The target is ATP synthase F1 subunit epsilon from an unclassified Veillonella.

Target sequence: MSEGKTMHLDVITPDKKAFSGEVKFVVVRTELGELGILPRHADLVAALEIAPLRIDLPDGTRQFMANFGGFMEIKNNVITIVTPNCELPDESTKTVPNALKHVRKNV

Starting binder sequence: NLEEEEGEEESEEEEEEEELRLYKRVLRRLVRFIEMTRFFIEFAKKNGLDREKIEKAERDLEWLEEFKVKTEEKIRKALQ

Predicted structure:
């Protein structure tokens, strides 16, 4: 049954958990290029570049975050990213001036 | 059933334990990344590698060290 294939992603900054949850697919930009990560990926450690971080959720939605570097570890189907900063997608800045309003996190 | 509002005490305890477990894992990662970054900087300087990469690694070390301190503080608060 293919429906249950997920992995866990934590994206942690010094100030907050930018993301924590189950995901189907993650795309990161490493020093060696873009890497697409599916569940049960081999263990890996990589330094990340400043670039979009793509997250595909189990419900089929796709999220992007602006990742500002950091490091990633994949171990036992868990992806841990520690980064100095990782911000929600800036779609509103290009189409709606979201930079002029505060994005309210649901916590 | 009012959803056992009195059970919220146990739910909070589980969330606190999960958060503590997360920050302990983050701390382990930070320590390893700091070690890797220090090693890279030393290796890169000795071998005359790209100065831009060295400067990036030095900036990474700085925020990693700060991150480690903040993570240690979060763990301390969660314990006492």
């Amino acid at each position: 049954m293919s429906e249950g294939k997920t992995m866990h992603l934590d994206v942690i900054t010094p100030d907050k958990k930018a993301f924590s949850g189950e995901v189907k697919f993650v795309v990161v930009r490493t020093e060696l290029g873009e890497l697409g990560i599916l569940p049960r990926h081999a263990d890996l450690v990589a330094a990340l570049e400043i670039a979009p971080l793509r997250i595909d959720l189990p419900d089929g939605t796709r999220q992007f975050m602006a990742n500002f570097g950091g490091f990633m570890e994949i171990k036992n189907n868990v992806i841990t990213i520690v980064t100095p900063n990782c911000e929600l997608p800036d779609e509103s800045t290009k189409t709606v001036p979201n930079a002029l309003k505060h994005v309210r996190k649901n916590v | 059933n009012l959803e056992e509002e009195e059970g919220e005490e146990e739910s909070e305890e589980e969330e606190e334990e999960e958060e503590l477990r997360l920050y302990k894992r983050v701390l382990r990662r930070l320590v390893r990344f700091i070690e890797m970054t220090r090693f890279f900087i030393e290796f890169a300087k000795k071998n005359g590698l790209d100065r831009e990469k060295i400067e990036k690694a030095e900036r990474d070390l700085e925020w990693l060290e700060e991150f480690k301190v903040k993570t240690e503080e979060k763990i301390r608060k969660a314990l006492q």

Every structure and binding outcome here is a computed prediction, not a measurement.

## Step 1: position 63

The likely effect of p.Trp63His is that binding gets weaker. Trp63, on the binder's second helix, lies against target Gly70, Phe71, Thr83 and Pro84. The variant cannot be placed reliably on the target, but histidine's smaller, more polar ring presumably covers this patch less well. The starting sequence remains the working design.

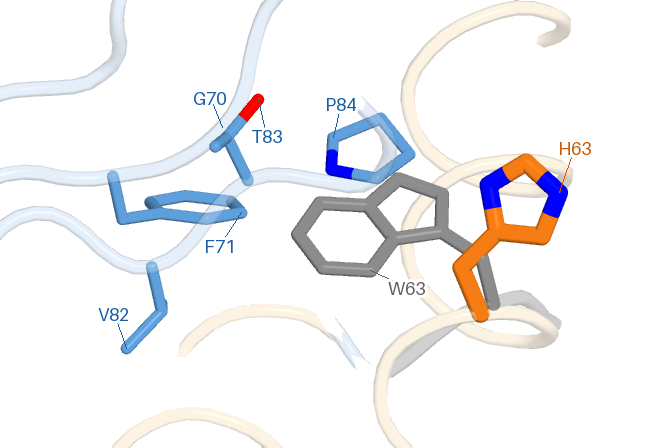
The p.Trp63His variant laid onto the earlier pose by target Gly70, Phe71 and Pro84, with the old side chain gray, the new one orange and target residues blue. In every panel, a dashed line is a polar contact in that particular model; only those that persist from model to model count as bonds in the text.

## Step 2: position 64

Carrying p.Leu64Phe, the binder is probably a weaker binder than the working design. Leu64 rests against target Phe71, right beside the binder's Trp63. No dependable pose emerges, so I can only suggest that the larger, stiffer ring fits this shared space less comfortably. Leucine stays.

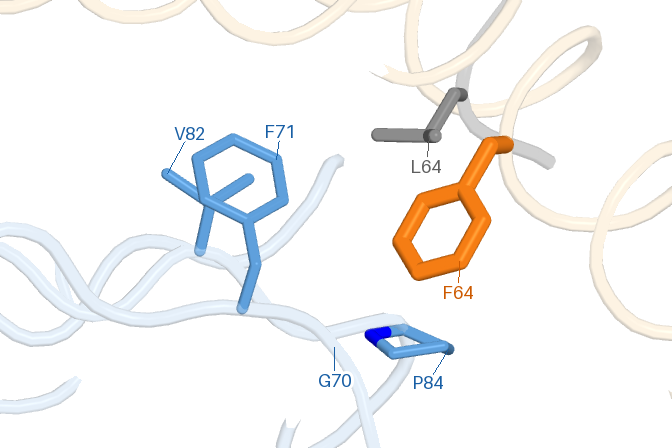
The p.Leu64Phe site with target Gly70, Phe71, Val82 and Pro84.

## Step 3: positions 8, 15, 17 and 24

The variant with p.Glu8Gly, p.Glu15Arg, p.Glu17Leu and p.Lys24Met is predicted to leave the binder less able to bind. All four sit on the first helix without lasting target contacts, and the variant's pose is uncertain. Glycine can destabilize a helix, but the contacts offer no explanation. None is kept.

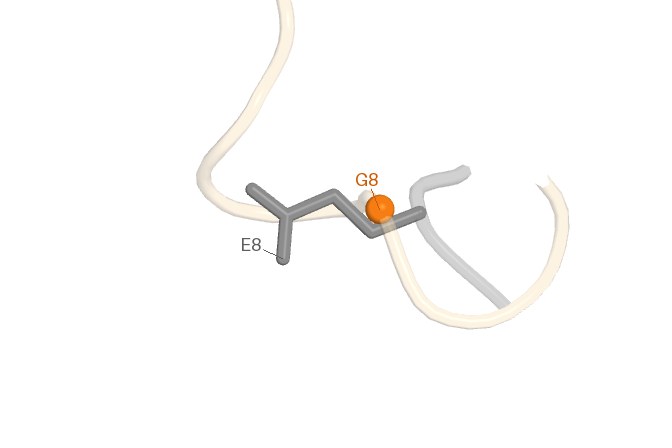
The p.Glu8Gly site, with no target residue near enough to draw.

## Step 4: position 32

Here is the prediction for p.Arg32Met: binding is up. Arg32, on the first helix, has no persistent partner, and methionine only grazes target Glu73. That hardly explains the gain, though an uncharged side chain may be easier to accommodate at the interface's edge. Met32 enters the working design.

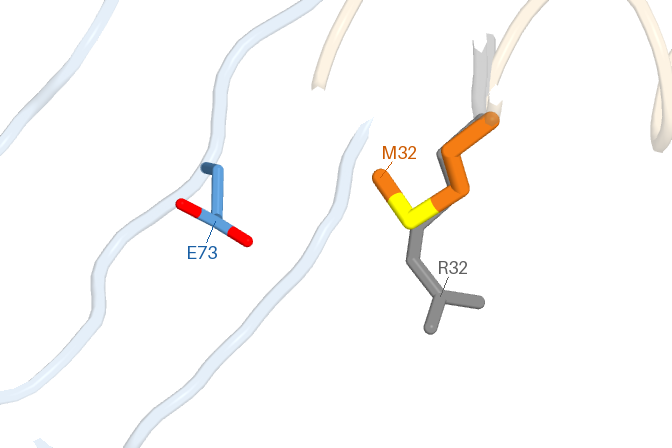
The p.Arg32Met site with target Glu73.

## Step 5: position 29

Consider p.Arg29Leu. Relative to the working design, predicted affinity is greatly raised. Arg29, on the first helix, lies against target Glu73 and forms a salt bridge with it. Leucine gives up the charge pair but touches both Glu73 and Thr80 on the target's strands.

The neighbors adjust too. Binder Arg28 takes over the bridge to Glu73, although it comes close to the like-charged target Lys75, and binder Arg25 gains a hydrogen bond to target Thr80. My reading is that position 29 suits a nonpolar side chain, with the flanking arginines handling the polar work. Leu29 is carried forward.

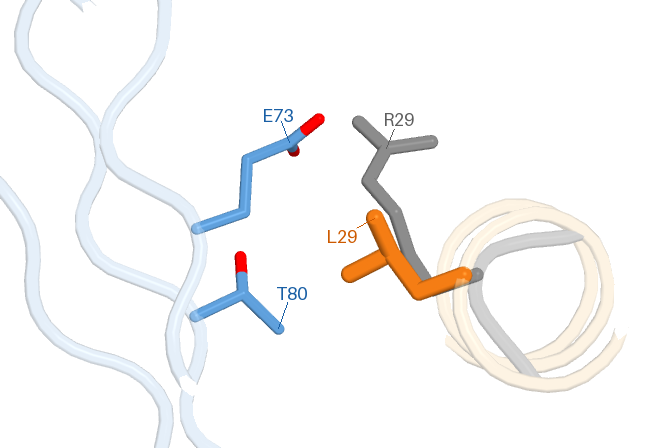
The p.Arg29Leu site with target Glu73 and Thr80.

## Step 6: position 33

Once p.Phe33Tyr is introduced, the binder is expected to bind more loosely. Phe33 reaches from the first helix to target Val45, Phe71 and Val82, whereas tyrosine retains only Phe71. That target ring gains contact with binder Leu29 but loses binder Trp63. The added hydroxyl probably sits poorly among these nonpolar groups and shifts the packing. Phenylalanine stays.

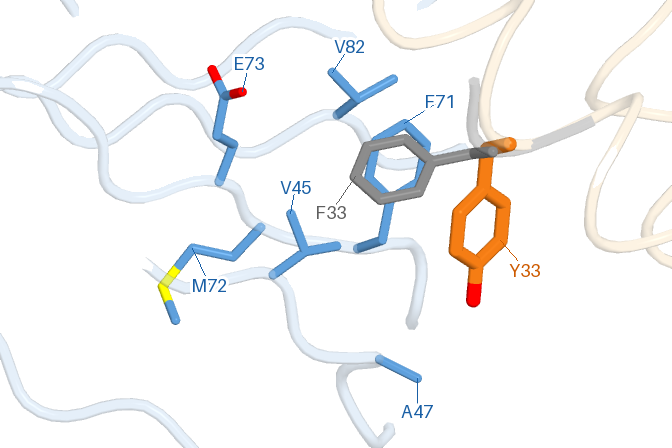
The p.Phe33Tyr site with target Val45, Phe71, Val82 and their neighbors.

## Step 7: positions 4, 6, 29 and 52

The likely effect of p.Glu4Leu, p.Glu6Ala, p.Leu29Val and p.Glu52Arg together is that binding gets stronger. Only position 29 engages the target steadily: valine keeps Glu73 and Thr80 and adds Val82, while binder Phe33 trades target Val82 for Met72. A compact, branched side chain may nest well here, but the other mutations also make the binder less negative, and the credit cannot be divided. All four join the working design.

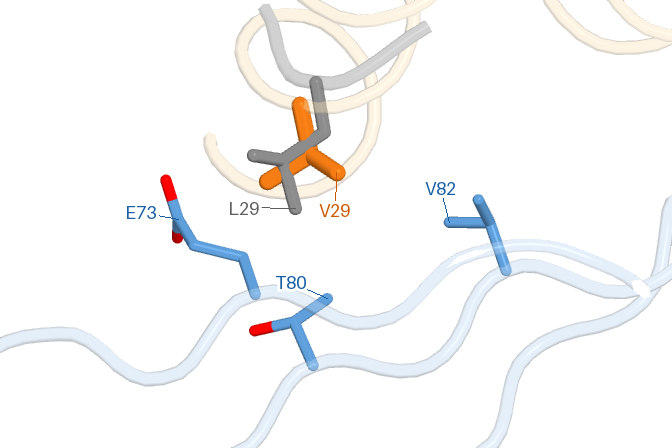
The p.Leu29Val site with target Glu73, Thr80 and Val82.

## Step 8: positions 25, 28, 32 and 64

Carrying p.Arg25Lys, p.Arg28Phe, p.Met32Ser and p.Leu64Phe, the binder probably binds much more weakly than the working design. Binder Arg25 pairs with target Asp10 and Thr80, Arg28 bridges to target Glu73, and Met32 by now rests against target Val45. Phenylalanine cannot form a salt bridge, serine offers little nonpolar surface, and Phe64 has already fared poorly alone. Without a trustworthy pose, these remain suspects only. The set is dropped.

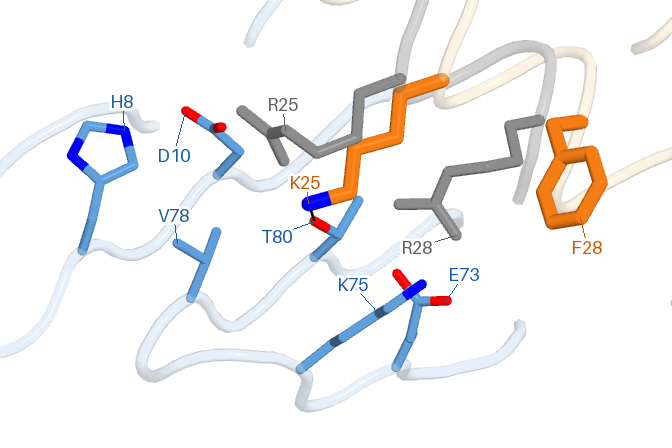
The p.Arg25Lys and p.Arg28Phe sites with target Asp10, Glu73, Lys75 and Thr80.

## Step 9: positions 22, 29, 56 and 70

The variant with p.Leu22Glu, p.Val29Arg, p.Lys56Glu and p.Lys70Arg is predicted to be far less able to bind, and it has no well-defined pose. Binder Leu22 covers target Asp10, Ile12 and Lys17, so glutamate would put a charge beside a nonpolar side chain and another acid. Restoring Arg29 plausibly undoes the gain of step 5. Lys70 keeps its charge as arginine, and Lys56 has no regular partner to lose. The working design is unchanged.

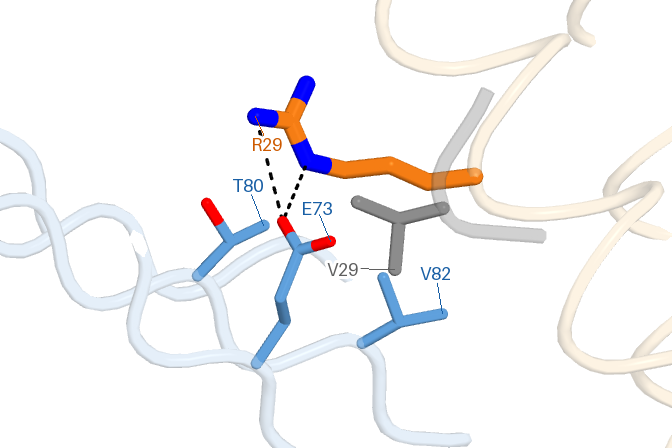
The p.Val29Arg site with target Glu73, Thr80 and Val82.

## Step 10: position 5

Here is the prediction for p.Glu5Pro: binding is essentially flat. Position 5 lies in the binder's N-terminal loop, and neither residue engages the target consistently. Proline's backbone constraint seems tolerable there, but Glu5 stays.

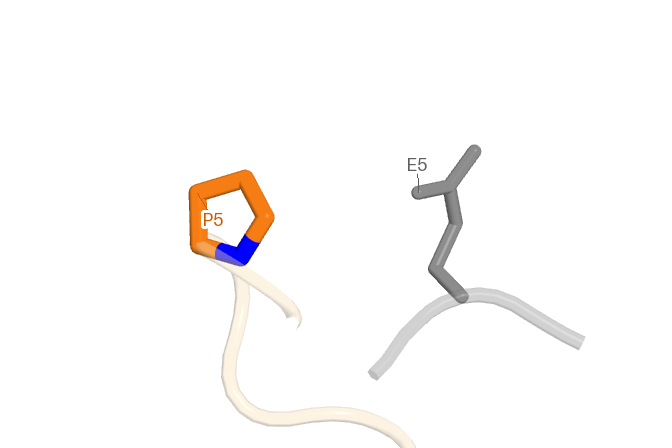
The p.Glu5Pro site, with the old binder laid onto the new pose and no target residue close enough to draw.

## Step 11: positions 26, 60, 67 and 70

Consider p.Val26Tyr, p.Asp60Trp, p.Phe67Ile and p.Lys70Asn. Modelled affinity is sharply lowered, and the binder finds no convincing placement. Val26 and Asp60, against target Ile12 and Phe71 respectively, both become much bulkier. Phe67, which spans target Ile12, Thr13, Pro14 and Val82, loses its ring, and Lys70 loses the charge that pairs with target Asp15. Crowding and lost contacts could both contribute. None is retained.

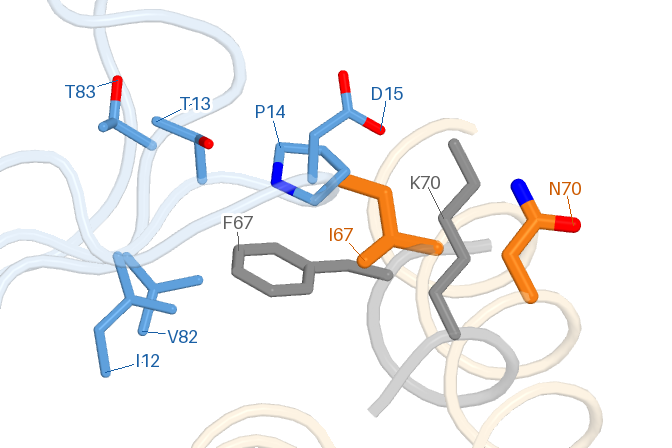
The p.Phe67Ile and p.Lys70Asn sites with target Ile12, Pro14, Asp15 and Val82.

## Step 12: positions 23, 56, 67 and 74

Once p.Tyr23Phe, p.Lys56Glu, p.Phe67Val and p.Lys74Arg are introduced, the binder is expected to bind far more loosely. Positions 23, 56 and 74 have marginal contacts at most. The conspicuous change is at 67, where valine reaches only target Pro14, giving up Ile12, Thr13 and Val82.

Binder Leu22 also leaves target Ile12, and binder Val29 leaves target Val82, although binder Glu66 picks up Pro14. This suggests that the large ring helps seat both helices, but the mutation is not tested alone. The set is discarded.

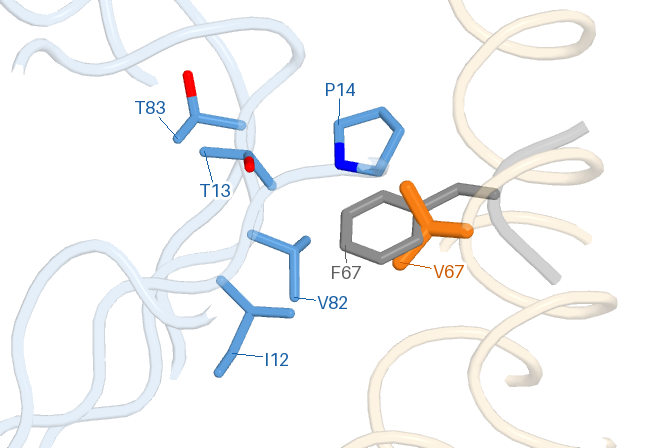
The p.Phe67Val site with target Ile12, Thr13, Pro14 and Val82.

## Step 13: positions 25, 29, 67 and 70

The likely effect of p.Arg25Asn, p.Val29Ala, p.Phe67Met and p.Lys70Phe is that binding gets much weaker. Asn25 keeps the hydrogen bond to target Thr80 but not the bridge to Asp10. Phe70 lies against target Pro14 and Asp15 with no charge to offer, and Ala29 merely brushes target Glu73.

Met67 preserves the phenylalanine's partners, and binder Phe33 and Met36 gain target Val82 and Val45, respectively. I therefore suspect the lost salt bridges and the underfilled position 29. The working design stands.

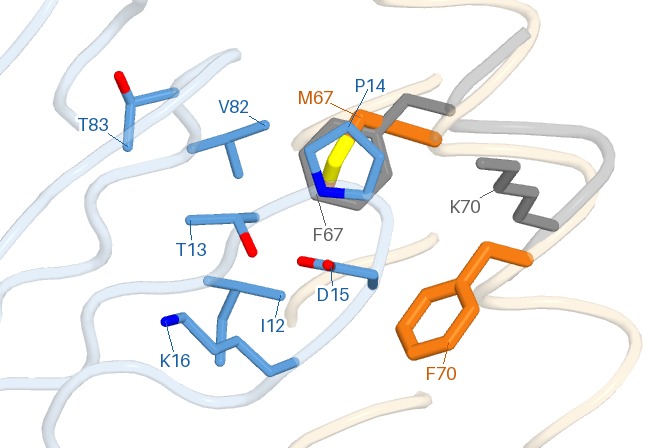
The p.Phe67Met and p.Lys70Phe sites with target Ile12, Pro14, Asp15 and Val82.

## Step 14: positions 28, 33, 60 and 64

Carrying p.Arg28Gln, p.Phe33Val, p.Asp60Asn and p.Leu64Phe, the binder probably binds far more weakly. Gln28 loses the bridge to target Glu73, and Val33 keeps target Phe71 but falls short of Val45 and Met72. Phe64 adds target Gly70, yet binder Asn60 and Trp63 both come away from Phe71. As in step 6, disturbed packing around that ring accompanies the loss, though no single cause is isolated. Nothing is kept.

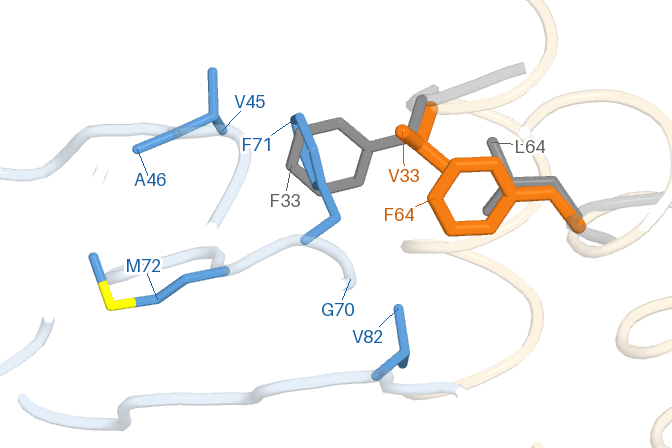
The p.Phe33Val and p.Leu64Phe sites with target Val45, Gly70, Phe71 and Met72.

## Step 15: position 26

The p.Val26Tyr variant is predicted to leave the binder less able to bind. Valine touches only target Ile12, while tyrosine also reaches Lys17 and hydrogen-bonds to Asp10. However, binder Leu22 loses Asp10 and Ile12, and binder Glu19 loses its salt bridge to Lys17. The ring seems to gain its contacts at its neighbors' expense, and a new contact between binder Phe33 and target Glu73 does not make up for it. Valine stays.

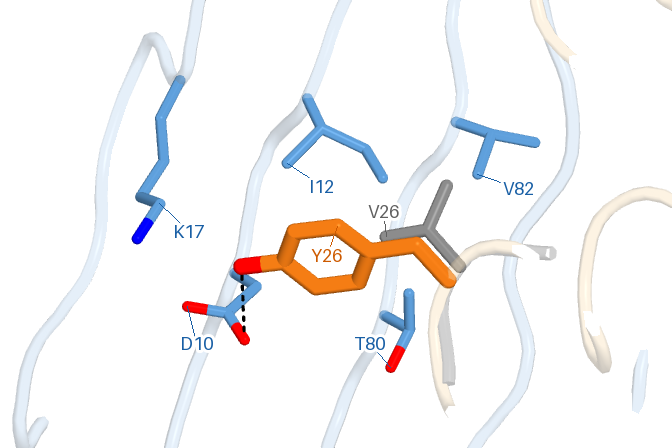
The p.Val26Tyr site with target Asp10, Ile12 and Lys17.

## Step 16: position 19

Here is the prediction for p.Glu19Asp: binding is about level. Either acid on the first helix forms a salt bridge with target Lys17, so charge appears to matter more than length. Glu19 is retained.

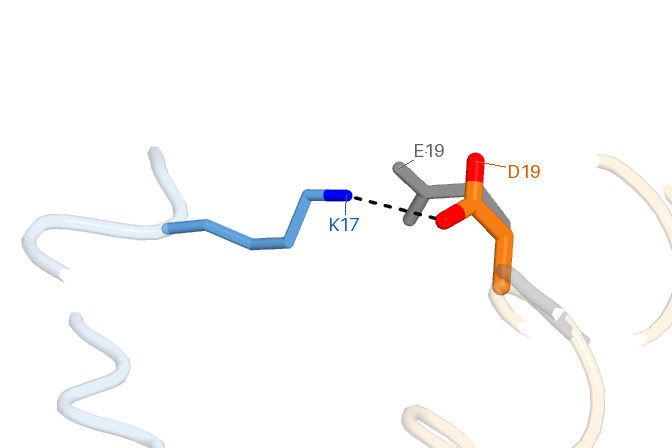
The p.Glu19Asp site with target Lys17.

## What the target asks of a binder

The best design is the one from step 7, which differs from the start by p.Glu4Leu, p.Glu6Ala, p.Arg29Val, p.Arg32Met and p.Glu52Arg. It is predicted to bind far better than the start, with a confidently modelled interface.

Final binder sequence: NLELEAGEEESEEEEEEEELRLYKRVLRVLVMFIEMTRFFIEFAKKNGLDRRKIEKAERDLEWLEEFKVKTEEKIRKALQ

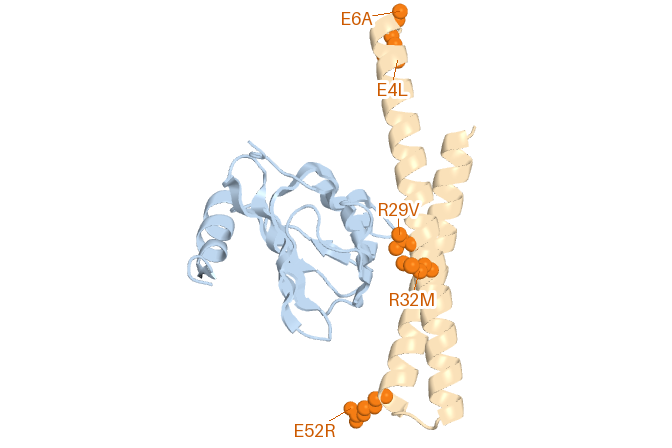
The final complex, with the target pale blue, the binder pale orange and side chains that differ from the start as orange spheres.

The predictions favor a nonpolar center of well-matched side chains. Binder Phe33, Trp63 and Leu64 surround target Phe71, with Asp60 alongside. Binder Leu22, Val26 and Phe67 cover target Ile12, and Leu30, Trp63 and Phe67 meet target Val82. Position 29 does best with valine or leucine, and position 32 prefers methionine to arginine.

Around that center, the favored design pairs charges: an acid at binder position 19 with target Lys17, and binder Arg25, Arg28 and Lys70 with target Asp10, Glu73 and Asp15, respectively. The case for those basic residues, and for a large side chain at 67, rests on contacts and combined mutations, so it is less firm.

The predictions argue against arginine at 29, tyrosine at 26 or 33, histidine at 63 and phenylalanine at 64. They favor side chains that fit alongside their neighbors, even when an alternative offers an extra hydrogen bond or a salt bridge of its own.